The surface that this nanobody covered on its target, an SH3b domain-containing protein, was a patchwork of strands and loops. Exposed hydrophobic side chains lay beside an aspartate and an asparagine, with arginines nearby. All structures and binding outcomes described here came from computer prediction, and none was measured in the laboratory.

Target sequence: MVLGTPVVADADTIRTYPVAPGVRLNVRSGPGTTYGIVRVLPEGARVPIFCQTTGTTVTGPYGTSKIWDNIDNGEYVSDAYVYTGSDGNVASPCG

Starting nanobody: DVQLVESGGGLVQPGGSLRLSCAASESISRYNLMAWYRQGPGEQRELVAVITSSGNALYADSVKGRFTISRDNAKNMVYLLMSNLRPEDTAVYYCNRPNGEPWGQGTQVTVSS

The two are predicted to dock like this:
Amino acid sequence: MVLGTPVVADADTIRTYPVAPGVRLNVRSGPGTTYGIVRVLPEGARVPIFCQTTGTTVTGPYGTSKIWDNIDNGEYVSDAYVYTGSDGNVASPCG
Amino acid sequence: DVQLVESGGGLVQPGGSLRLSCAASESISRYNLMAWYRQGPGEQRELVAVITSSGNALYADSVKGRFTISRDNAKNMVYLLMSNLRPEDTAVYYCNRPNGEPWGQGTQVTVSS
Repeated sequence: MVLGTPVVADADTIRTYPVAPGVRLNVRSGPGTTYGIVRVLPEGARVPIFCQTTGTTVTGPYGTSKIWDNIDNGEYVSDAYVYTGSDGNVASPCG
Repeated sequence: DVQLVESGGGLVQPGGSLRLSCAASESISRYNLMAWYRQGPGEQRELVAVITSSGNALYADSVKGRFTISRDNAKNMVYLLMSNLRPEDTAVYYCNRPNGEPWGQGTQVTVSS
């Protein structure tokens, strides 16, 4: 499957990011493991990242991170489970 | 496996409009993203638009401002409203979730004077 063009730093490019292979990923109502789970993404999911914020620390396949990705209205996932190709931020801060 | 049936394509003049529909055999409400792709002659399938469960949409630069993706989770439908069509929009259009299989047959859109 071909998804979008390779990344060029431009807000108009469609960018979606894969969740770690083999993972069903909890989606939280806020940026932290203390927020309720609103749903669970199936294996093989891809997500957009609309903004990023700091929350609880999570250790996952891509390292330890306090970054949380906003993927939809009121929906957050830990960046430790999302392959962005970067240890830093790939989107504007939330808020 | 989710079966996907695309419809609404056809022959249209430049500047015209079409509304594509995608019917899914199962609930799509659990999928964060649904998408439209297109494949022109001799080309690879390319992502055109995506839409989240809440209705937040992202578009390829080539269609931004002209195409609108929408979804109706209750009816298991995804739509693509295409306006101001150009000859380069000629392609077979497919809907799916990203990384999804199987693909439907697609619906042909031909923009020609």

Residues are numbered sequentially along each chain, without an antibody numbering scheme. In the starting model, the binder's CDR2 loop gathered T52, S53, S54 and N56 around the target's D72, while L47, V50 and L58 rested against the target's I14. L33 in CDR1 lay on the target's T16, V47 and P48, and CDR3 leaned on its R46. Each replacement below was made in the binder, and each trial was built on and compared with the best design so far.

The first trial, T52A, was predicted to be very harmful. This CDR2 threonine had rested against the target's F50 and donated a hydrogen bond to D72, and with alanine the binder could not be placed reliably. Threonine offers both a methyl group and a hydroxyl, which plausibly suited a spot between an aromatic ring and a carboxylate.

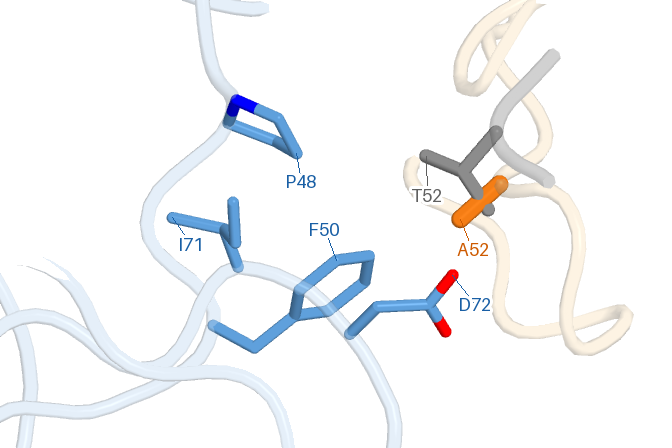
T52A beside target P48, F50, I71 and D72, with the old side chain gray, the new one orange and target residues blue. Only one of the repeated predictions is pictured each time, with dashes for its possible hydrogen bonds; the text follows the consensus of the predictions, so the two can differ.

With N56Y, predicted affinity stayed about level. The CDR2 asparagine had hydrogen-bonded to the target's D72 and N73. Tyrosine gave up those bonds but lay against F50 and N73, and CDR1 picked up hydrogen bonds to R39 and the backbone of I71. Gains and losses may have cancelled, and the starting design was retained.

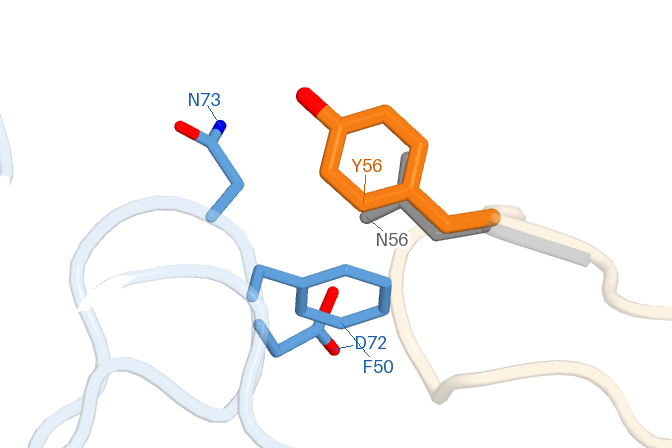
N56Y with target F50, D72 and N73.

L58I was predicted to boost binding. Both isomers touched the target's I14 and F50 from CDR2, so the partners alone did not explain the gain. Isoleucine branches closer to the backbone and may have fitted this hydrophobic patch more snugly. The binder's N32 also gained a hydrogen bond to the backbone of I71. The replacement was carried forward.

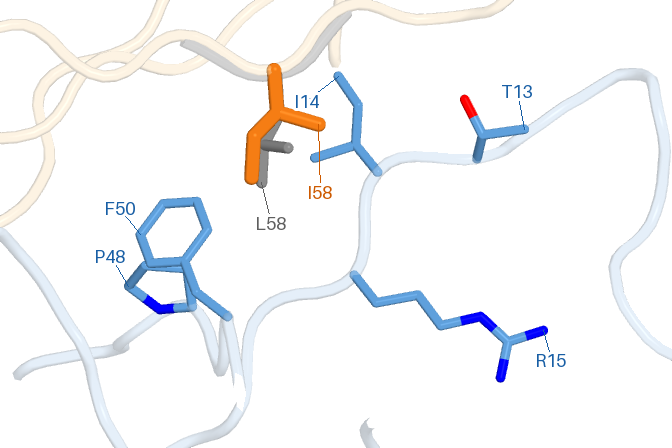
L58I among target residues including I14, P48 and F50.

Predicted affinity rose with S53L/P98Q/N99Q. In CDR2, L53 kept the backbone hydrogen bond to the target's D72 and added contact with R39. In CDR3, where both old residues had simply leaned on R46, Q98 also hydrogen-bonded to T16, and Q99 reached the backbone of E43 while lying along G44 and A45. Glutamine's length and terminal amide seemed well matched to these exposed polar groups.

CDR1 shifted as well: N32 traded its bond to I71 for one to the backbone of R46 and touched L41, while R30 lost its bond to R39. The credit could not be divided among the replacements, and all three joined I58 in the best design so far.

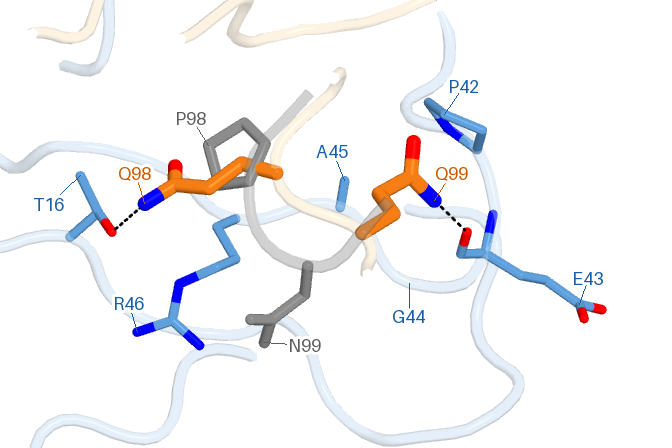
P98Q and N99Q with target T16 and the stretch from P42 to R46.

The modelled interaction became much weaker with R30M/S54K/N56L. Position 30 in CDR1 only grazed the target's P42, before and after. K54 formed a salt bridge with E75 and a hydrogen bond to the backbone of N73, but lost serine's side-chain bond to D72, and L56 could not reproduce asparagine's bonds to D72 and N73. Removing both donors from the aspartate may have cost more than the new contacts returned, although no one replacement could be blamed.

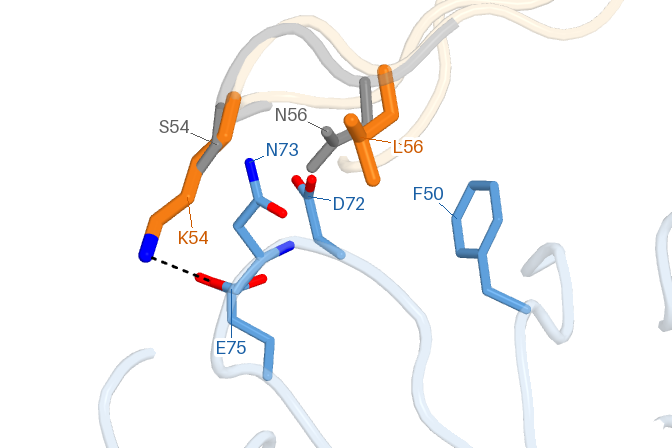
S54K and N56L near target F50, D72, N73 and E75.

L33Q was predicted to diminish binding sharply. The CDR1 leucine had spread across the target's T16, R46, V47 and P48. Glutamine found a hydrogen bond to the backbone of R46 but stayed snug only against P48, and the binder's Q98 also loosened against T16 and R46. This largely nonpolar surface appeared to value broad hydrocarbon cover above an extra polar bond.

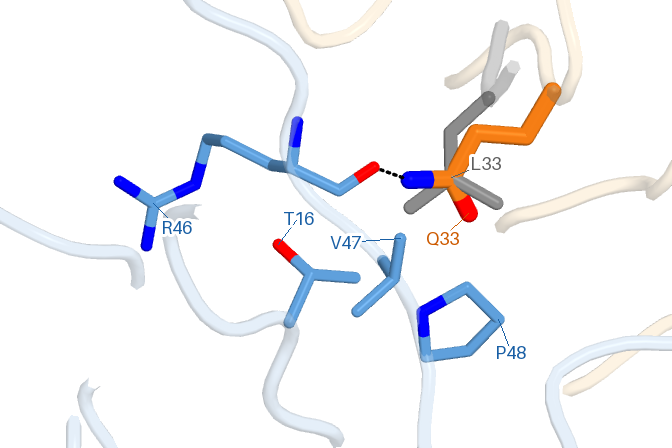
L33Q with target T16, R46, V47 and P48.

Under L53F, predicted affinity fell steeply. Phenylalanine preserved leucine's contact with the target's R39 and the backbone bond to D72, so the losses lay elsewhere. The binder's N56 came away from F50 and lost its bond to N73, and L33 left R46. The larger, rigid ring may have nudged the surrounding loops out of place.

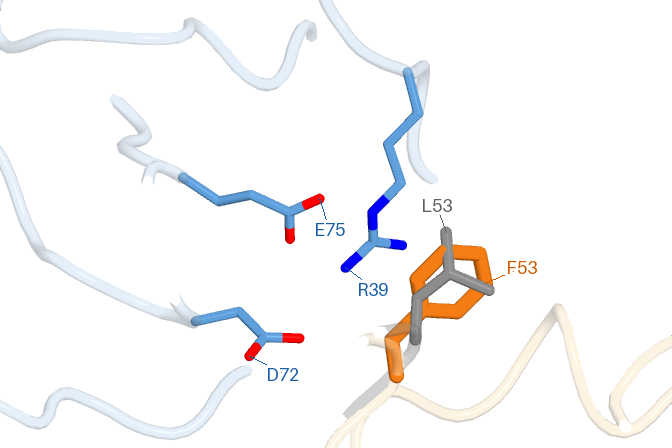
L53F near target R39, D72 and E75.

N56R/Q98P/Q99N was predicted to be strongly harmful. R56 hydrogen-bonded to the target's N70 and N73 but no longer to D72, despite their opposite charges. Restoring the original CDR3 residues removed the bonds to T16 and E43, and the binder's N32 lost a bond to R39. The result was consistent with useful roles for the glutamines, though the arginine could have shared responsibility.

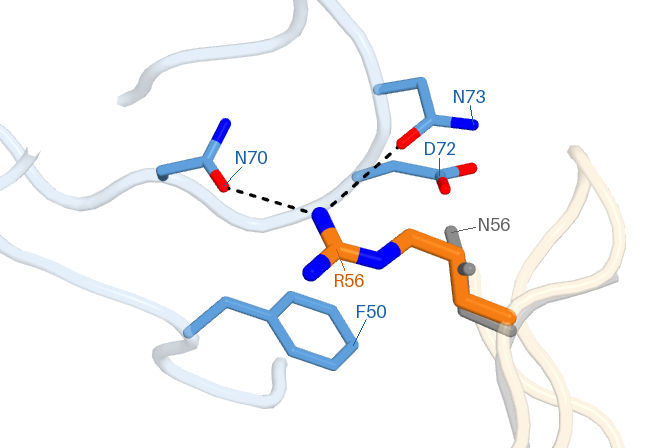
N56R with target F50, N70, D72 and N73.

Predicted affinity decreased greatly with N32Y. The CDR1 asparagine had touched the target's L41 and hydrogen-bonded to R39 and the backbone of R46. Tyrosine ranged more widely, over L41, V47, P48, I71 and D72, and bonded to the backbone of I71. However, asparagine's bonds disappeared, L53 left R39, and Q98 loosened against T16 and R46. The ring apparently made its contacts at its neighbours' expense.

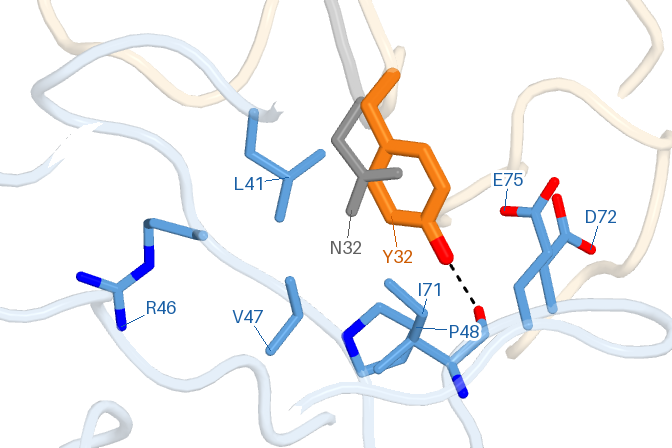
N32Y among target L41, R46, V47, P48, I71 and D72.

T52N/L53R/S54L was predicted to diminish binding severely. No dependable placement emerged, so new contacts could not be read. The trial removed the hydroxyls that had bonded to the target's D72 and put a positive charge at the position that had faced R39. Either change could have unsettled CDR2.

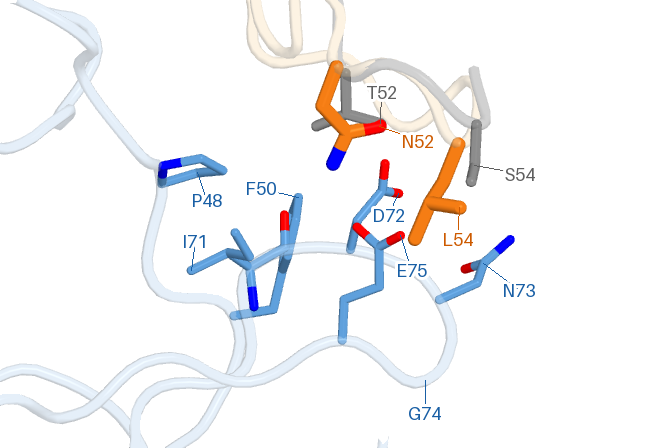
T52N and S54L, with the variant overlaid on the earlier design's pose, near target F50, D72 and N73.

With Q98L, the modelled interaction got weaker. Glutamine had hydrogen-bonded to the target's T16 and lain against both T16 and R46, whereas leucine merely brushed them. The binder's N32 also lost its bond to R39. Because this replacement came alone, it showed that Q98 mattered in the model, probably through the reach and bonding of its amide.

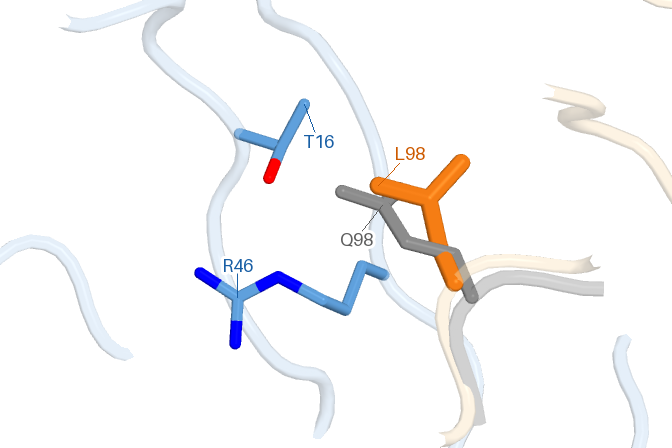
Q98L with target T16 and R46.

R30K was predicted to be harmless, though it brought no benefit and was not adopted. Arginine and lysine each scarcely reached the target's P42. An exchange that preserved charge at the edge of the interface had little to disturb.

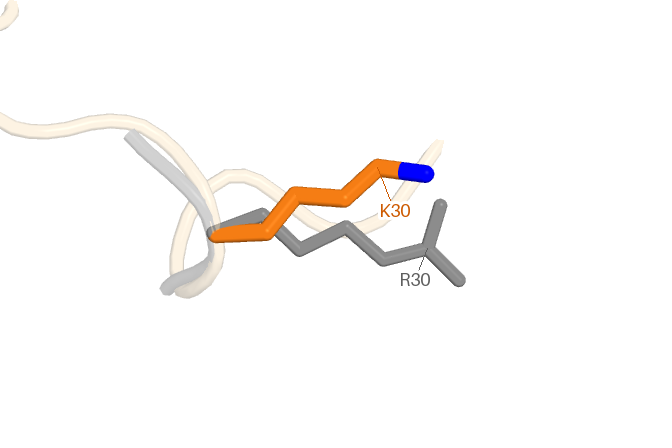
R30K, with no target residue near enough to be drawn.

For R30Y/S54D/I58F, predicted affinity dropped a long way, and the binder took up no reliable position. D54 would have set a negative charge where serine had bonded to the target's D72, and F58 would have needed more room than isoleucine against I14 and F50. Repulsion and crowding were both plausible, but could not be separated from each other or from the change at position 30.

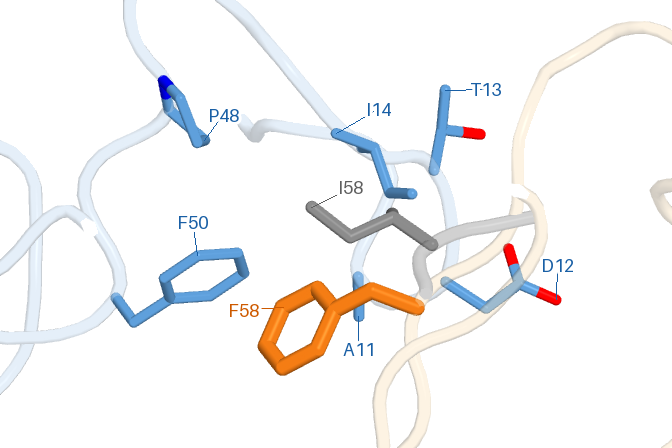
I58F near target residues including I14, P48 and F50.

T52R/L53I/N56Q made the modelled interaction far weaker. The binder settled into a different orientation, in which R52 bonded to the backbone of the target's F50, I53 had no lasting partner, and Q56 just skimmed A11. None of these positions still held D72. Long side chains at 52 and 56 may have been unable to reproduce the close geometry of the short ones.

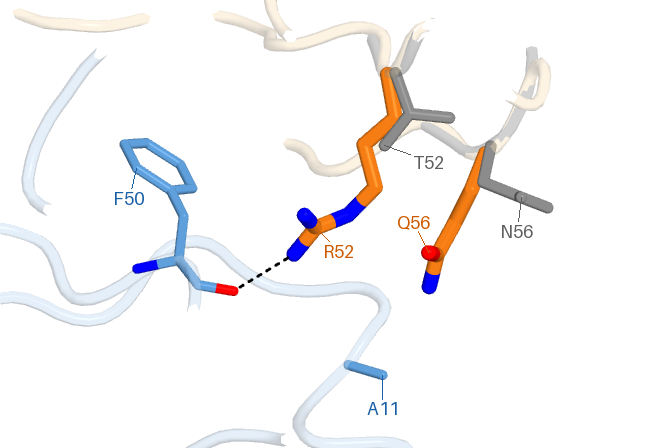
T52R and N56Q, with the earlier binder overlaid on the new pose, near target A11 and F50.

Predicted affinity decreased with I58V. Valine still touched the target's I14 and F50, and it shares isoleucine's branching, but it is one carbon smaller. Together with the earlier gain over leucine, this suggested that the patch responded to both volume and shape, even when the contacting residues stayed the same.

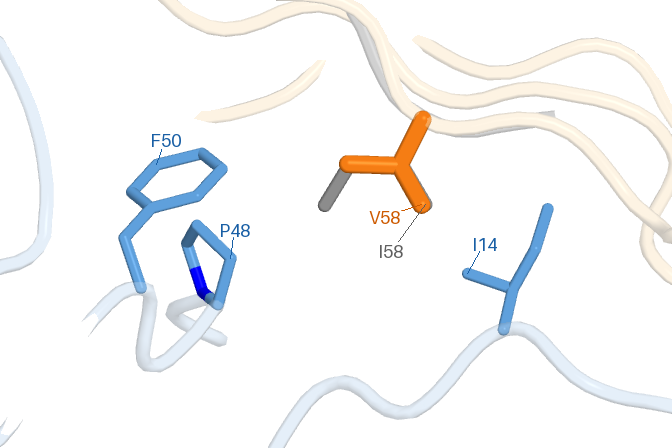
I58V with target I14, P48 and F50.

S54R left predicted binding essentially unchanged and was not carried forward. Arginine lost serine's side-chain bond to the target's D72, kept the backbone bond, and formed a salt bridge with E75, apparently an even trade. Since a long basic residue was tolerated here, K54 alone seemed a less likely cause of the earlier decline with R30M/S54K/N56L.

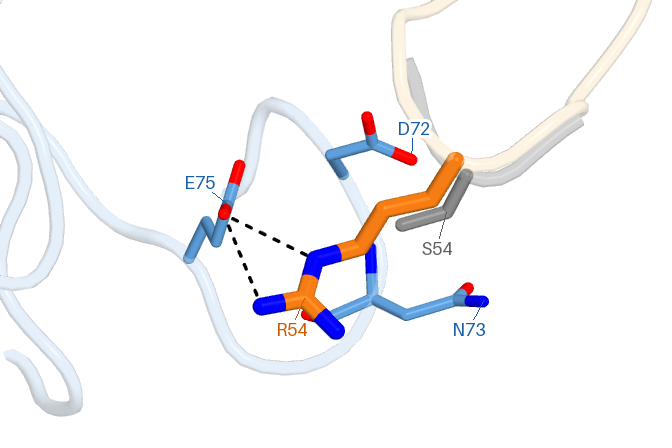
S54R with target D72, N73 and E75.

V50N was predicted to be highly harmful. The CDR2 valine had sat against the target's I14, while asparagine hardly reached I14 or T16. The binder's N32 also lost its contacts with R39, L41 and R46. An amide was probably a poor partner for the target's isoleucine, and the disturbance seemed to spread to CDR1.

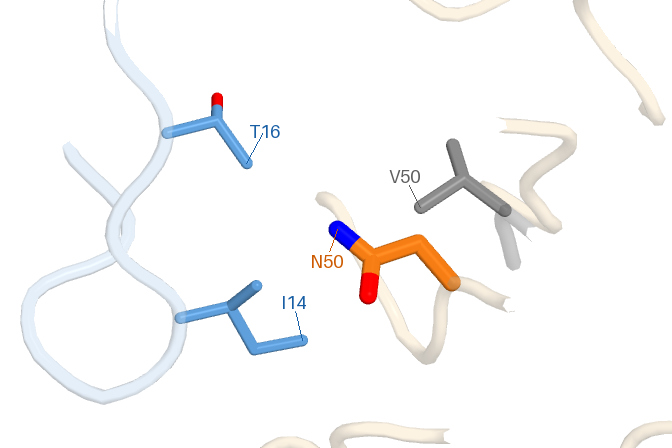
V50N with target I14 and T16.

Y31F made no appreciable difference to predicted affinity, and tyrosine was retained. This CDR1 residue had only brushed the target's R39 and P42, and phenylalanine made no persistent contact. The hydroxyl evidently contributed little.

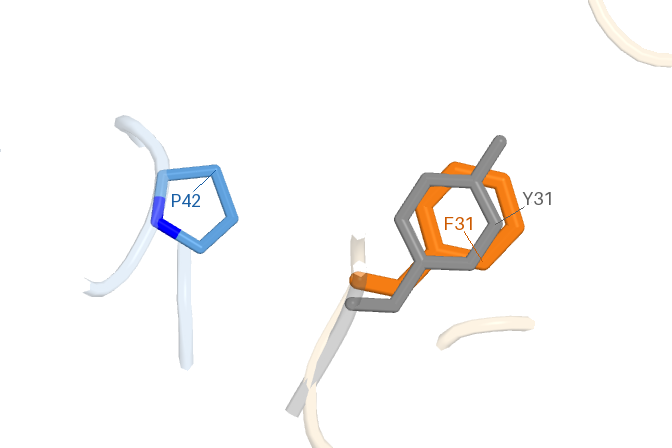
Y31F near target P42.

With Q98Y, predicted affinity fell drastically. No trustworthy arrangement of the complex remained to examine. Tyrosine can form hydrogen bonds, but its rigid ring probably could not follow glutamine's path alongside the target's T16 and R46.

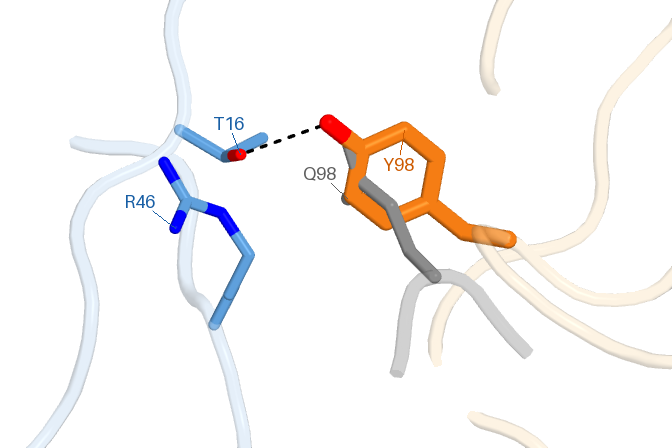
Q98Y with target T16 and R46.

The best design overall therefore carried S53L/L58I/P98Q/N99Q. Its predicted affinity was far higher than that of the starting nanobody, and its interface was modelled with confidence.

Final nanobody: DVQLVESGGGLVQPGGSLRLSCAASESISRYNLMAWYRQGPGEQRELVAVITLSGNAIYADSVKGRFTISRDNAKNMVYLLMSNLRPEDTAVYYCNRQQGEPWGQGTQVTVSS

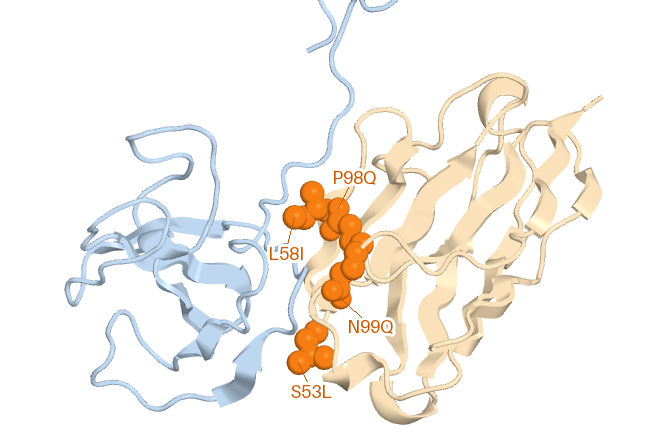
The whole final complex, with the target pale blue, the binder pale orange and side chains that differ from the start as orange spheres.

Around the target's D72 and N73, the predictions favored a compact set of hydrogen-bond donors from the binder: T52 above all, with S54, N56 and the backbone of CDR2. Arginine at 54 and, in the starting design, tyrosine at 56 were tolerated, but every trial that altered several of positions 52, 54 and 56 at once fared much worse. The target's nonpolar surface called for well-fitted aliphatic residues: V50 against I14, I58 against I14 and F50, and L33 across V47 and P48. Beside the target's R39, leucine at 53 was preferred to phenylalanine.

Along the target's T16 and its loop from E43 to R46, the predictions favored amides of suitable reach: N32, Q98 and, on less direct evidence, Q99. Binder positions 30 and 31 accepted conservative replacements without gain. The changes to avoid were aromatic rings at 32, 53 or 98, amides at 33 or 50, a smaller residue at 58, and loss of the threonine at 52 or the glutamine at 98.